The target is a metallophosphoesterase from Pseudomonadota, possibly a single domain of it.

Target sequence: MQDAVRRVEAPGPVAVIGDIHGEAGLLARLLERLPEDALVVCVGDLGDRGPDTRGVLDRLIERGAVGVLGNHDLWLRDWAVGRGFDRMALTPSMGGVTTLQSYGVKPGDIEAQAPRVPEHHRRWLAALPVALDLVVAGQPWWVIHAGVPLHVRFPPGIELAELVPWLAREAPEALLWPKTPPDMMIPVDRPVIMGHQPQPRPLDLGHLIAVDTGSGRGGALSALLLPERRFLTIR

Starting nanobody (VHH), numbered sequentially along the chain: DVQLQESGGGLVQAGGSLRLSCAASGSIDSFNLMGWWRQAPGKEREFVARISIVGITKLADSVKGRFTISIDSAENTLALQMNRLKPEDTAVYYCFANRNAQYWGQGTQVTVSS

Structure prediction before any mutation:
């Protein structure tokens, strides 16, 4: 079915974009700042809260983007592929009503309206891994929506290089849901780029890079530019 | 492991036409994005055209109305139709594809004489 870990290689340039949360306007402006040959990588949380989740996916797919699942993408993927509708999406904390509106969903049976999601959106969502094994100009990275929290459970004796692949396969929720601060992450076998936890500005803590700057909640949209390892922020 | 092979370059007089093709060793329908870039002597490589897996295209402003990009899934090729060619279009043209990695062809020379 879907791979829990997907490997992607590029010589650069690469832009790893933080949580977008339906802010198609911010995304469009960010993409205009990139070279046309830049690989776009998203950290998940494409929709909810902001007004135009459909427009976000349109732009990402047109641009040939890759990425990972965020916790907000789970209900959207599952609904789009016909696995049912999780009503948690309707809560104010999830903010999924705006995602449904962007696909033209009308009052009534939301589950039956999944065909309003275009087939190419469904395919793209269904292919998203939990973790991205990203190599840029020979430098290895992990892209993981919630990072690898300090208190995550794993088998005794596991090799460090096997930890992320094991979690992505056996405990993917631990890489999507925990609200662990960026400074409480396990150093793994390579630097991790994450979203999920909005910061006032992007952070580079060495072994962890946080690129969520609050898009969808009145904040900015940020990207990590590789191999240069510098940030681009659109307000 | 993907290999991209360009063909169709050559010498043409201004106002003429050429059609470039790019053959892929794997299924062309597996790429997220394909396109054409070009590089003139002494200049940086520049974007010409791209096409997404769903057929949405973008062209550089300098070639809009003159160039058309397309995919032929049956022949497993990417094409660039170049009409009303100008001396400024003289460059090496590179095929590009994106999937699990970024792939570039070796390039084909297009020369437009005045």
């Amino acid at each position: 079915m879907q791979d829990a870990v997907r490997r992607v290689e590029a010589p650069g340039p690469v832009a790893v974009i933080g949580d977008i949360h339906g802010e198609a306007g911010l995304l469009a402006r960010l993409l205009e700042r990139l070279p046309e040959d830049a690989l776009v990588v998203c950290v998940g949380d494409l929709g909810d809260r902001g007004p135009d989740t459909r427009g976000v996916l349109d732009r990402l797919i047109e641009r040939g983007a890759v990425g990972v699942l965020g916790n907000h993408d789970l209900w959207l993927r599952d609904w789009a592929v016909g696995r049912g509708f999780d009503r948690m999406a309707l809560t104010p904390s999830m903010g999924g009503v705006t995602t449904l509106q962007s696909y033209g969903v009308k009052p009534g049976d939301i589950e039956a309206q999944a065909p309003r999601v275009p087939e190419h959106h469904r395919r793209w969502l269904a292919a998203l891994p939990v973790a991205l094994d990203l190599v840029v100009a020979g430098q290895p990275w992990w892209v993981i929506h919630a990072g690898v929290p300090l208190h995550v459970r794993f088998p005794p004796g596991i090799e460090l290089a096997e930890l992320v692949p094991w979690l992505a396969r056996e405990a993917p929720e631990a890489l999507l849901w925990p609200k662990t601060p960026p400074d409480m992450m396990i150093p793994v076998d390579r630097p991790v780029i994450m979203g999920h936890q909005p910061q006032p500005r992007p952070l580079d803590l060495g072994h962890l890079i946080a690129v969520d700057t609050g898009s969808g909640r009145g904040g900015a949209l940020s990207a990590l530019l590789l191999p240069e390892r510098r940030f681009l922020t659109i307000r | 492991d993907v290999q991209l092979q360009e063909s169709g370059g050559g010498l043409v007089q201004a106002g003429g036409s050429l059609r470039l093709s790019c053959a892929a060793s794997g299924s062309i329908d597996s790429f997220n994005l394909m396109g054409w870039w070009r590089q003139a002597p002494g200049k940086e490589r520049e974007f010409v055209a791209r096409i997404s897996i769903v057929g949405i295209t973008k062209l550089a402003d300098s070639v809009k109305g003159r160039f058309t990009i397309s995919i032929d899934s049956a022949e497993n090729t990417l094409a660039l139709q170049m009409n009303r060619l100008k001396p400024e279009d003289t460059a090496v043209y590179y095929c590009f594809a994106n999937r699990n990695a970024q792939y570039w062809g070796q390039g084909t020379q297009v020369t437009v004489s005045s």

All structures and binding effects described here come from computation, not from experiment.

Round 1 makes the edit Q102K in the binder's CDR3. Q102 forms a backbone-to-backbone hydrogen bond with the target's E9, rests against A10 and P11, and hydrogen-bonds to the backbone of D37. Predicted affinity shows a large decline from the starting sequence, which remains the working design. The variant cannot be placed reliably on the target. Lysine lacks glutamine's neutral amide, which may matter where a side chain meets exposed target backbone.

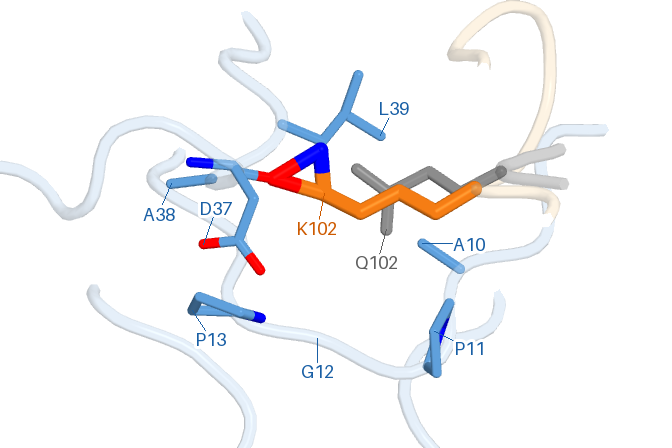
Q102K near the target's A10, P11 and D37, with the old side chain gray, the new one orange and target residues blue. Only one of the repeated predictions is pictured each time, with dashes for its possible hydrogen bonds; the text goes by what most predictions agree on, which may be fewer bonds.

Round 2 tries R99D/Q102M, both in CDR3. R99 only grazes the target's R6 and V66, while Q102 lies against A10 and P11 and bonds to the E9 and D37 backbones. With R99D/Q102M in place, the target is predicted to be engaged far worse than by the working design. No trustworthy binding mode emerges. Methionine keeps roughly glutamine's length without its polar end, but the charge reversal at position 99 could also be responsible.

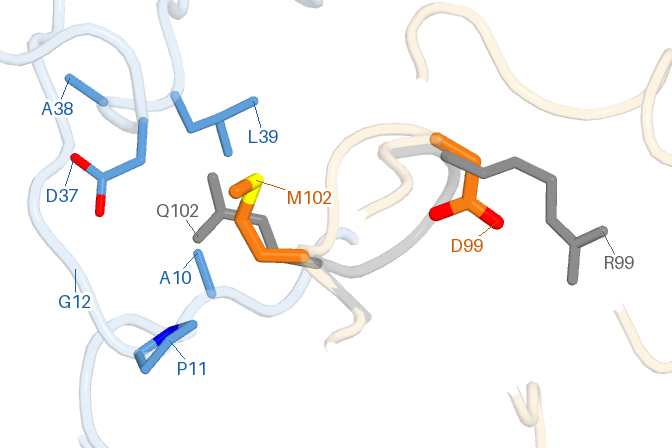
R99D/Q102M, with the variant laid onto the earlier design's pose, near the target's A10, P11 and D37.

Round 3 evaluates R99Q/N100E. Next to the lightly engaged R99, the binder's N100 pairs its backbone with that of E9, on a target strand. This binder is expected to bind more weakly than the working design, and its position on the target is uncertain. The edits remove a positive charge and add a negative one near the acidic E9, which may be unfavorable, though their effects cannot be separated.

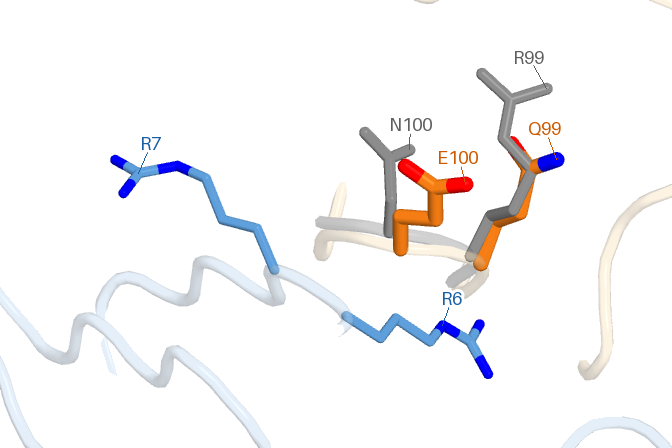
R99Q/N100E beside the target's R6 and R7.

Round 4 moves to CDR2 with V54S. V54 sits against H120, on a target helix. When you put V54S into the binder, predicted affinity for the target falls, so valine stays. The complex is too uncertain to show new contacts. Serine is smaller and polar, and probably gives up the nonpolar surface that valine offers the histidine ring.

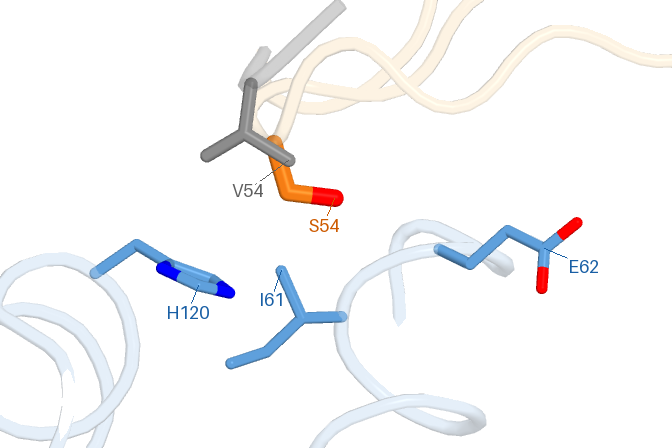
V54S, with the variant laid onto the earlier design's pose, near the target's I61, E62 and H120.

Round 5 tests S52H, also in CDR2. The small S52 lies against the target's helical E62. The predicted effect of S52H on binding, judged against the working design, is a large reduction. The variant finds no dependable placement. A plausible reason is that an imidazole ring needs more room than this close approach to the helix allows.

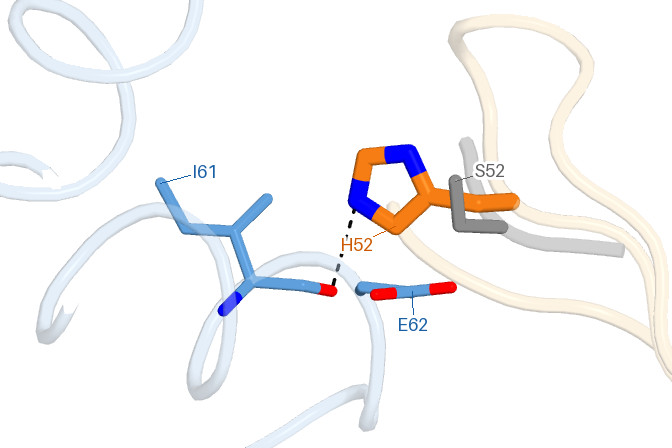
S52H beside the target's I61 and E62.

Round 6 changes the neighboring CDR2 residue with I53S. I53 makes no consistent contact with the target. Predicted binding after I53S is far better than that of the working design, and the edit is carried forward. The new serine just brushes the target's I61, too little contact to explain so large a gain. Removing a bulky hydrophobic side chain may help the loop settle against the helix, but that is conjecture.

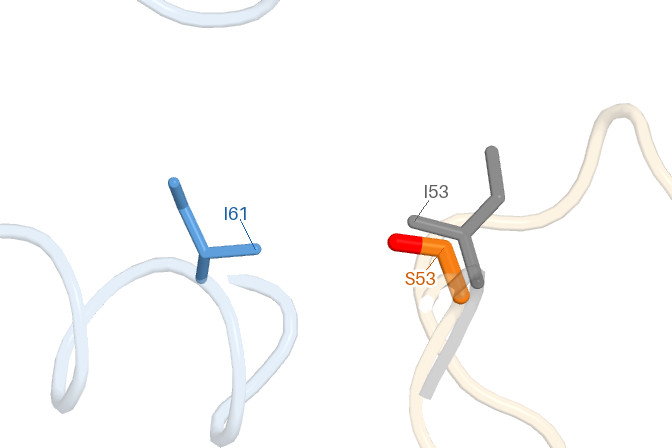
I53S near the target's I61.

Round 7 tries Q102T on the working design, which now carries I53S. Q102 still touches the target's A10 and P11 and bonds to the backbones of E9 and D37. The computed affinity shows a steep decline from the working design. The binder's placement becomes unreliable. Threonine is polar, but it is short and branches next to the backbone, so it probably cannot reach or fit as glutamine does.

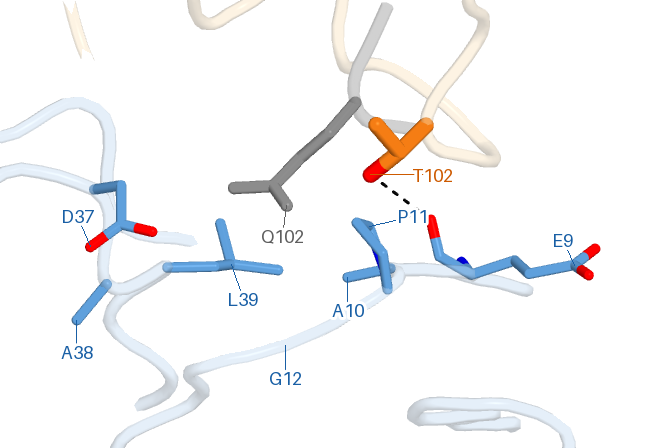
Q102T among the target's E9, A10, P11 and D37.

Round 8 combines I56V in CDR2 with A101K in CDR3. I56 leans on the target's E62, and A101 on E9. With I56V/A101K in place, the target is predicted to be engaged better than by the working design, and both edits are kept. V56 and K101 retain those same partners, while the binder's V54 gains contact with I61. The smaller valine may let CDR2 sit closer to the helix, and lysine may complement the charge of E9, although no salt bridge appears. Neither edit can be credited alone.

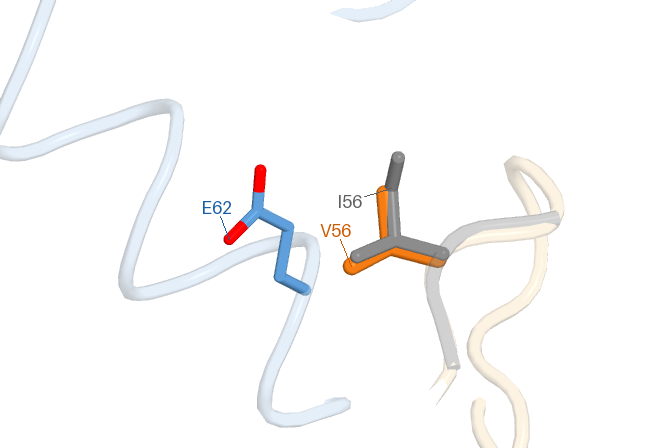
I56V beside the target's E62.

Round 9 evaluates N32R/V56R. N32, in CDR1, rests on the target's loop residue G64, and V56 on E62. This binder is modelled as binding much more weakly than the working design, so both edits are dropped. R56 stays against E62 and forms a salt bridge with it. R32 touches G64 and V66 but brings its positive charge close to the target's R6, and the binder's V54 loses I61. Repulsion from R6, a shifted CDR2, or both may outweigh the new salt bridge.

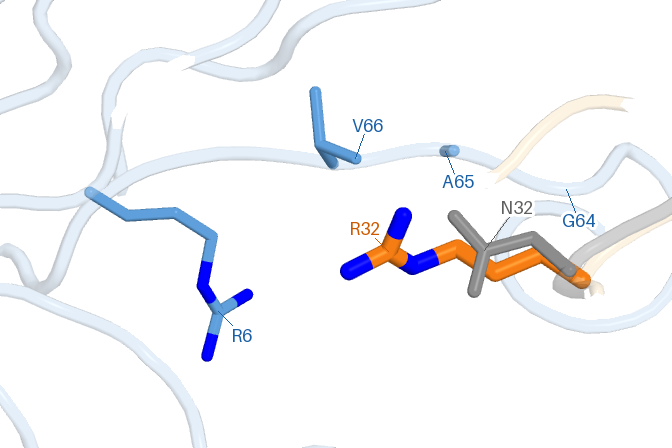
N32R near the target's R6, G64 and V66.

Round 10 revisits Q102T, now alongside I53S/I56V/A101K. In this background Q102 contacts the target's A10 and P11 and hydrogen-bonds to the D37 backbone. When you put Q102T into this binder, expected affinity for the target falls sharply. Again there is no reliable bound arrangement. The same result in two backgrounds suggests that threonine suits the site poorly, even with lysine next to it.

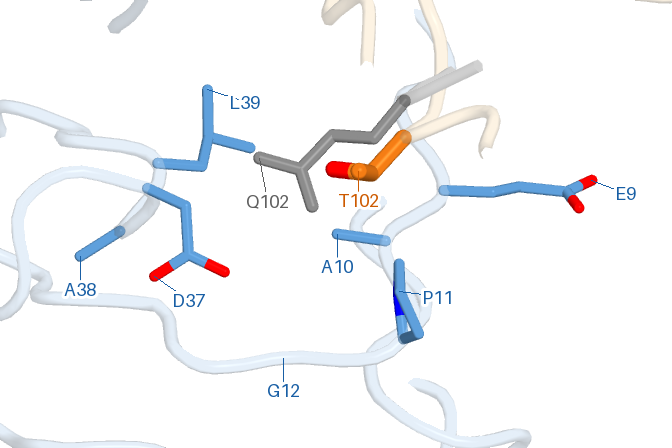
Q102T near the target's A10, P11 and D37.

Round 11 tests S52M, replacing the binder serine that lies against the target's E62. The computed effect of S52M on binding, judged against the working design, is a large reduction. Where the variant would sit is unclear. Methionine is flexible and nonpolar, quite unlike histidine, yet it fares similarly, which points to size as the likely shared problem.

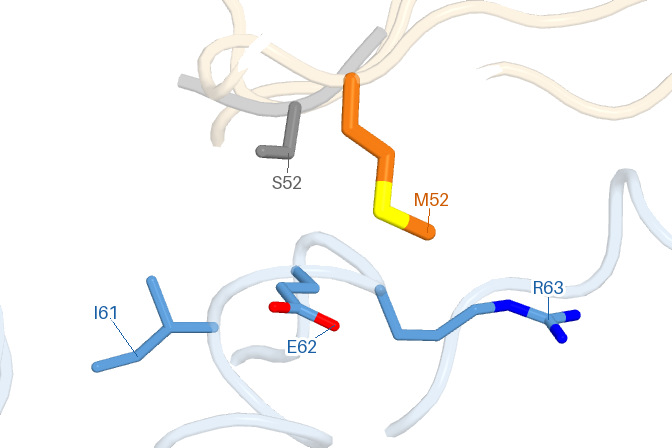
S52M beside the target's I61, E62 and R63.

Round 12 makes the CDR3 edit N98R. N98 hydrogen-bonds to the backbone of the target's G64. Predicted binding after N98R is better than that of the working design, and the edit is adopted. R98 bonds to the D37 backbone instead and lies against L39, while the binder's N100 gains a hydrogen bond to R6. There are costs: R98 comes close to the like-charged R63, the binder's L33 loses contact with R63, and Q102 gives up its own bond to D37. Arginine's reach, with an aliphatic stem and a hydrogen-donating tip, seems to more than compensate.

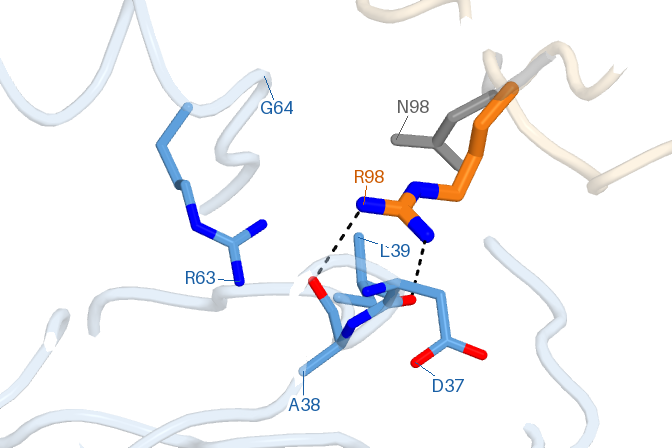
N98R among the target's D37, L39, R63 and G64.

Round 13 tries Q102L, in a working design where Q102 simply rests against the target's P11. Predicted affinity shows a large decline from the working design. Leucine keeps the P11 contact, but hydrogen bonds disappear elsewhere, between the binder's R50 and the E62 backbone and between N100 and R6. Touching P11 is evidently not enough. Glutamine's shape and polarity may help position the whole binder, in a way its direct contacts do not reveal.

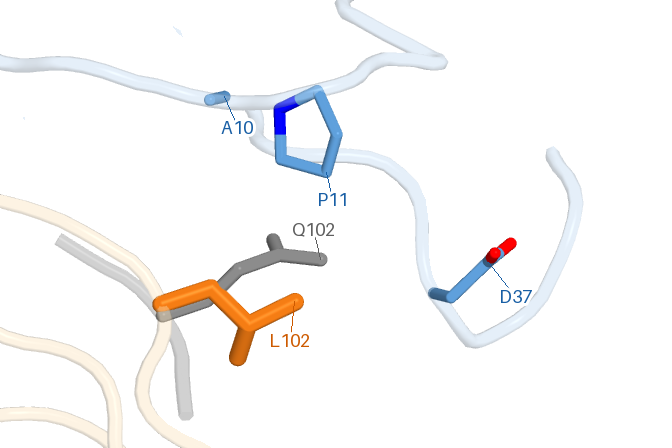
Q102L near the target's A10, P11 and D37.

Round 14 tests S52N, again at the binder serine facing the target's E62. With S52N in place, the target is expected to be engaged worse than by the working design, so serine stays. Asparagine keeps the E62 contact and adds hydrogen bonds to the backbones of I61 and E62. These may explain why the predicted loss is milder than with histidine or methionine, but its extra bulk probably still costs more than the bonds return.

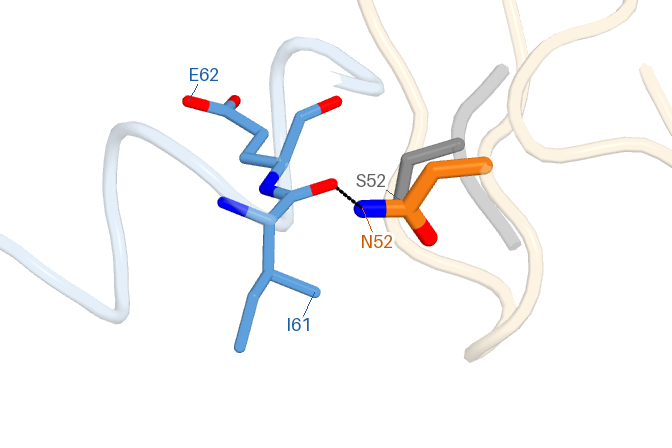
S52N beside the target's I61 and E62.

The best design overall carries I53S/I56V/N98R/A101K. It is predicted to bind far better than the starting nanobody, and its interface is modelled with confidence.

Final sequence: DVQLQESGGGLVQAGGSLRLSCAASGSIDSFNLMGWWRQAPGKEREFVARISSVGVTKLADSVKGRFTISIDSAENTLALQMNRLKPEDTAVYYCFARRNKQYWGQGTQVTVSS

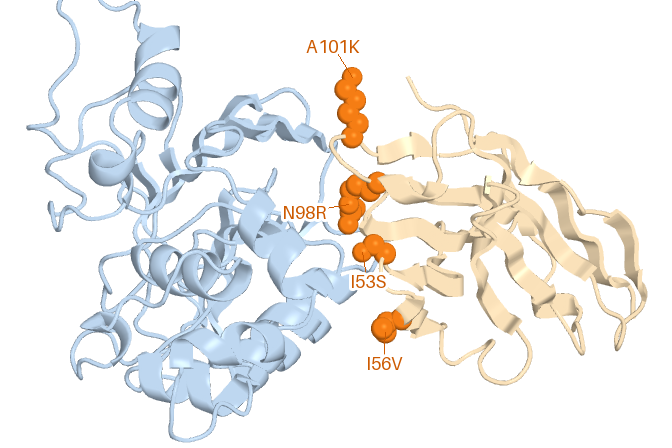
The whole final complex, with the target pale blue, the binder pale orange and the side chains that differ from the start as orange spheres.

The predictions favor a binder that spans the target's acidic E36–D37 loop, the helix bearing I61 and E62, and the strand around E9. At the acidic loop, the binder's R50 and K58 form salt bridges with E36, framework F47 lies against E36, and W37 covers both E36 and D37. None of these was edited, so their importance is inferred from the structure alone.

Against the helix, the predictions favor compact CDR2 side chains: serine at 52 and 53, and a nonpolar valine at 54 for the target's I61 and H120. Valine at 56 suits E62, though it was tested only together with A101K. In CDR3, they favor a long hydrogen-bond donor at 98 that reaches the target's D37 and L39, N100 for its bonds to R6 and the E9 backbone, and glutamine at 102 beside P11. Lysine at 101 is compatible with E9.

The clearest things to avoid are larger residues at binder position 52 and replacements for Q102, where every substitute tried lowers predicted binding sharply. Acidic residues at 99 or 100 and arginines at 32 and 56 are also suspect, though the evidence comes only from paired edits. An added salt bridge or hydrogen bond does not by itself improve predicted affinity here, and seems to help only when the side chain also fits.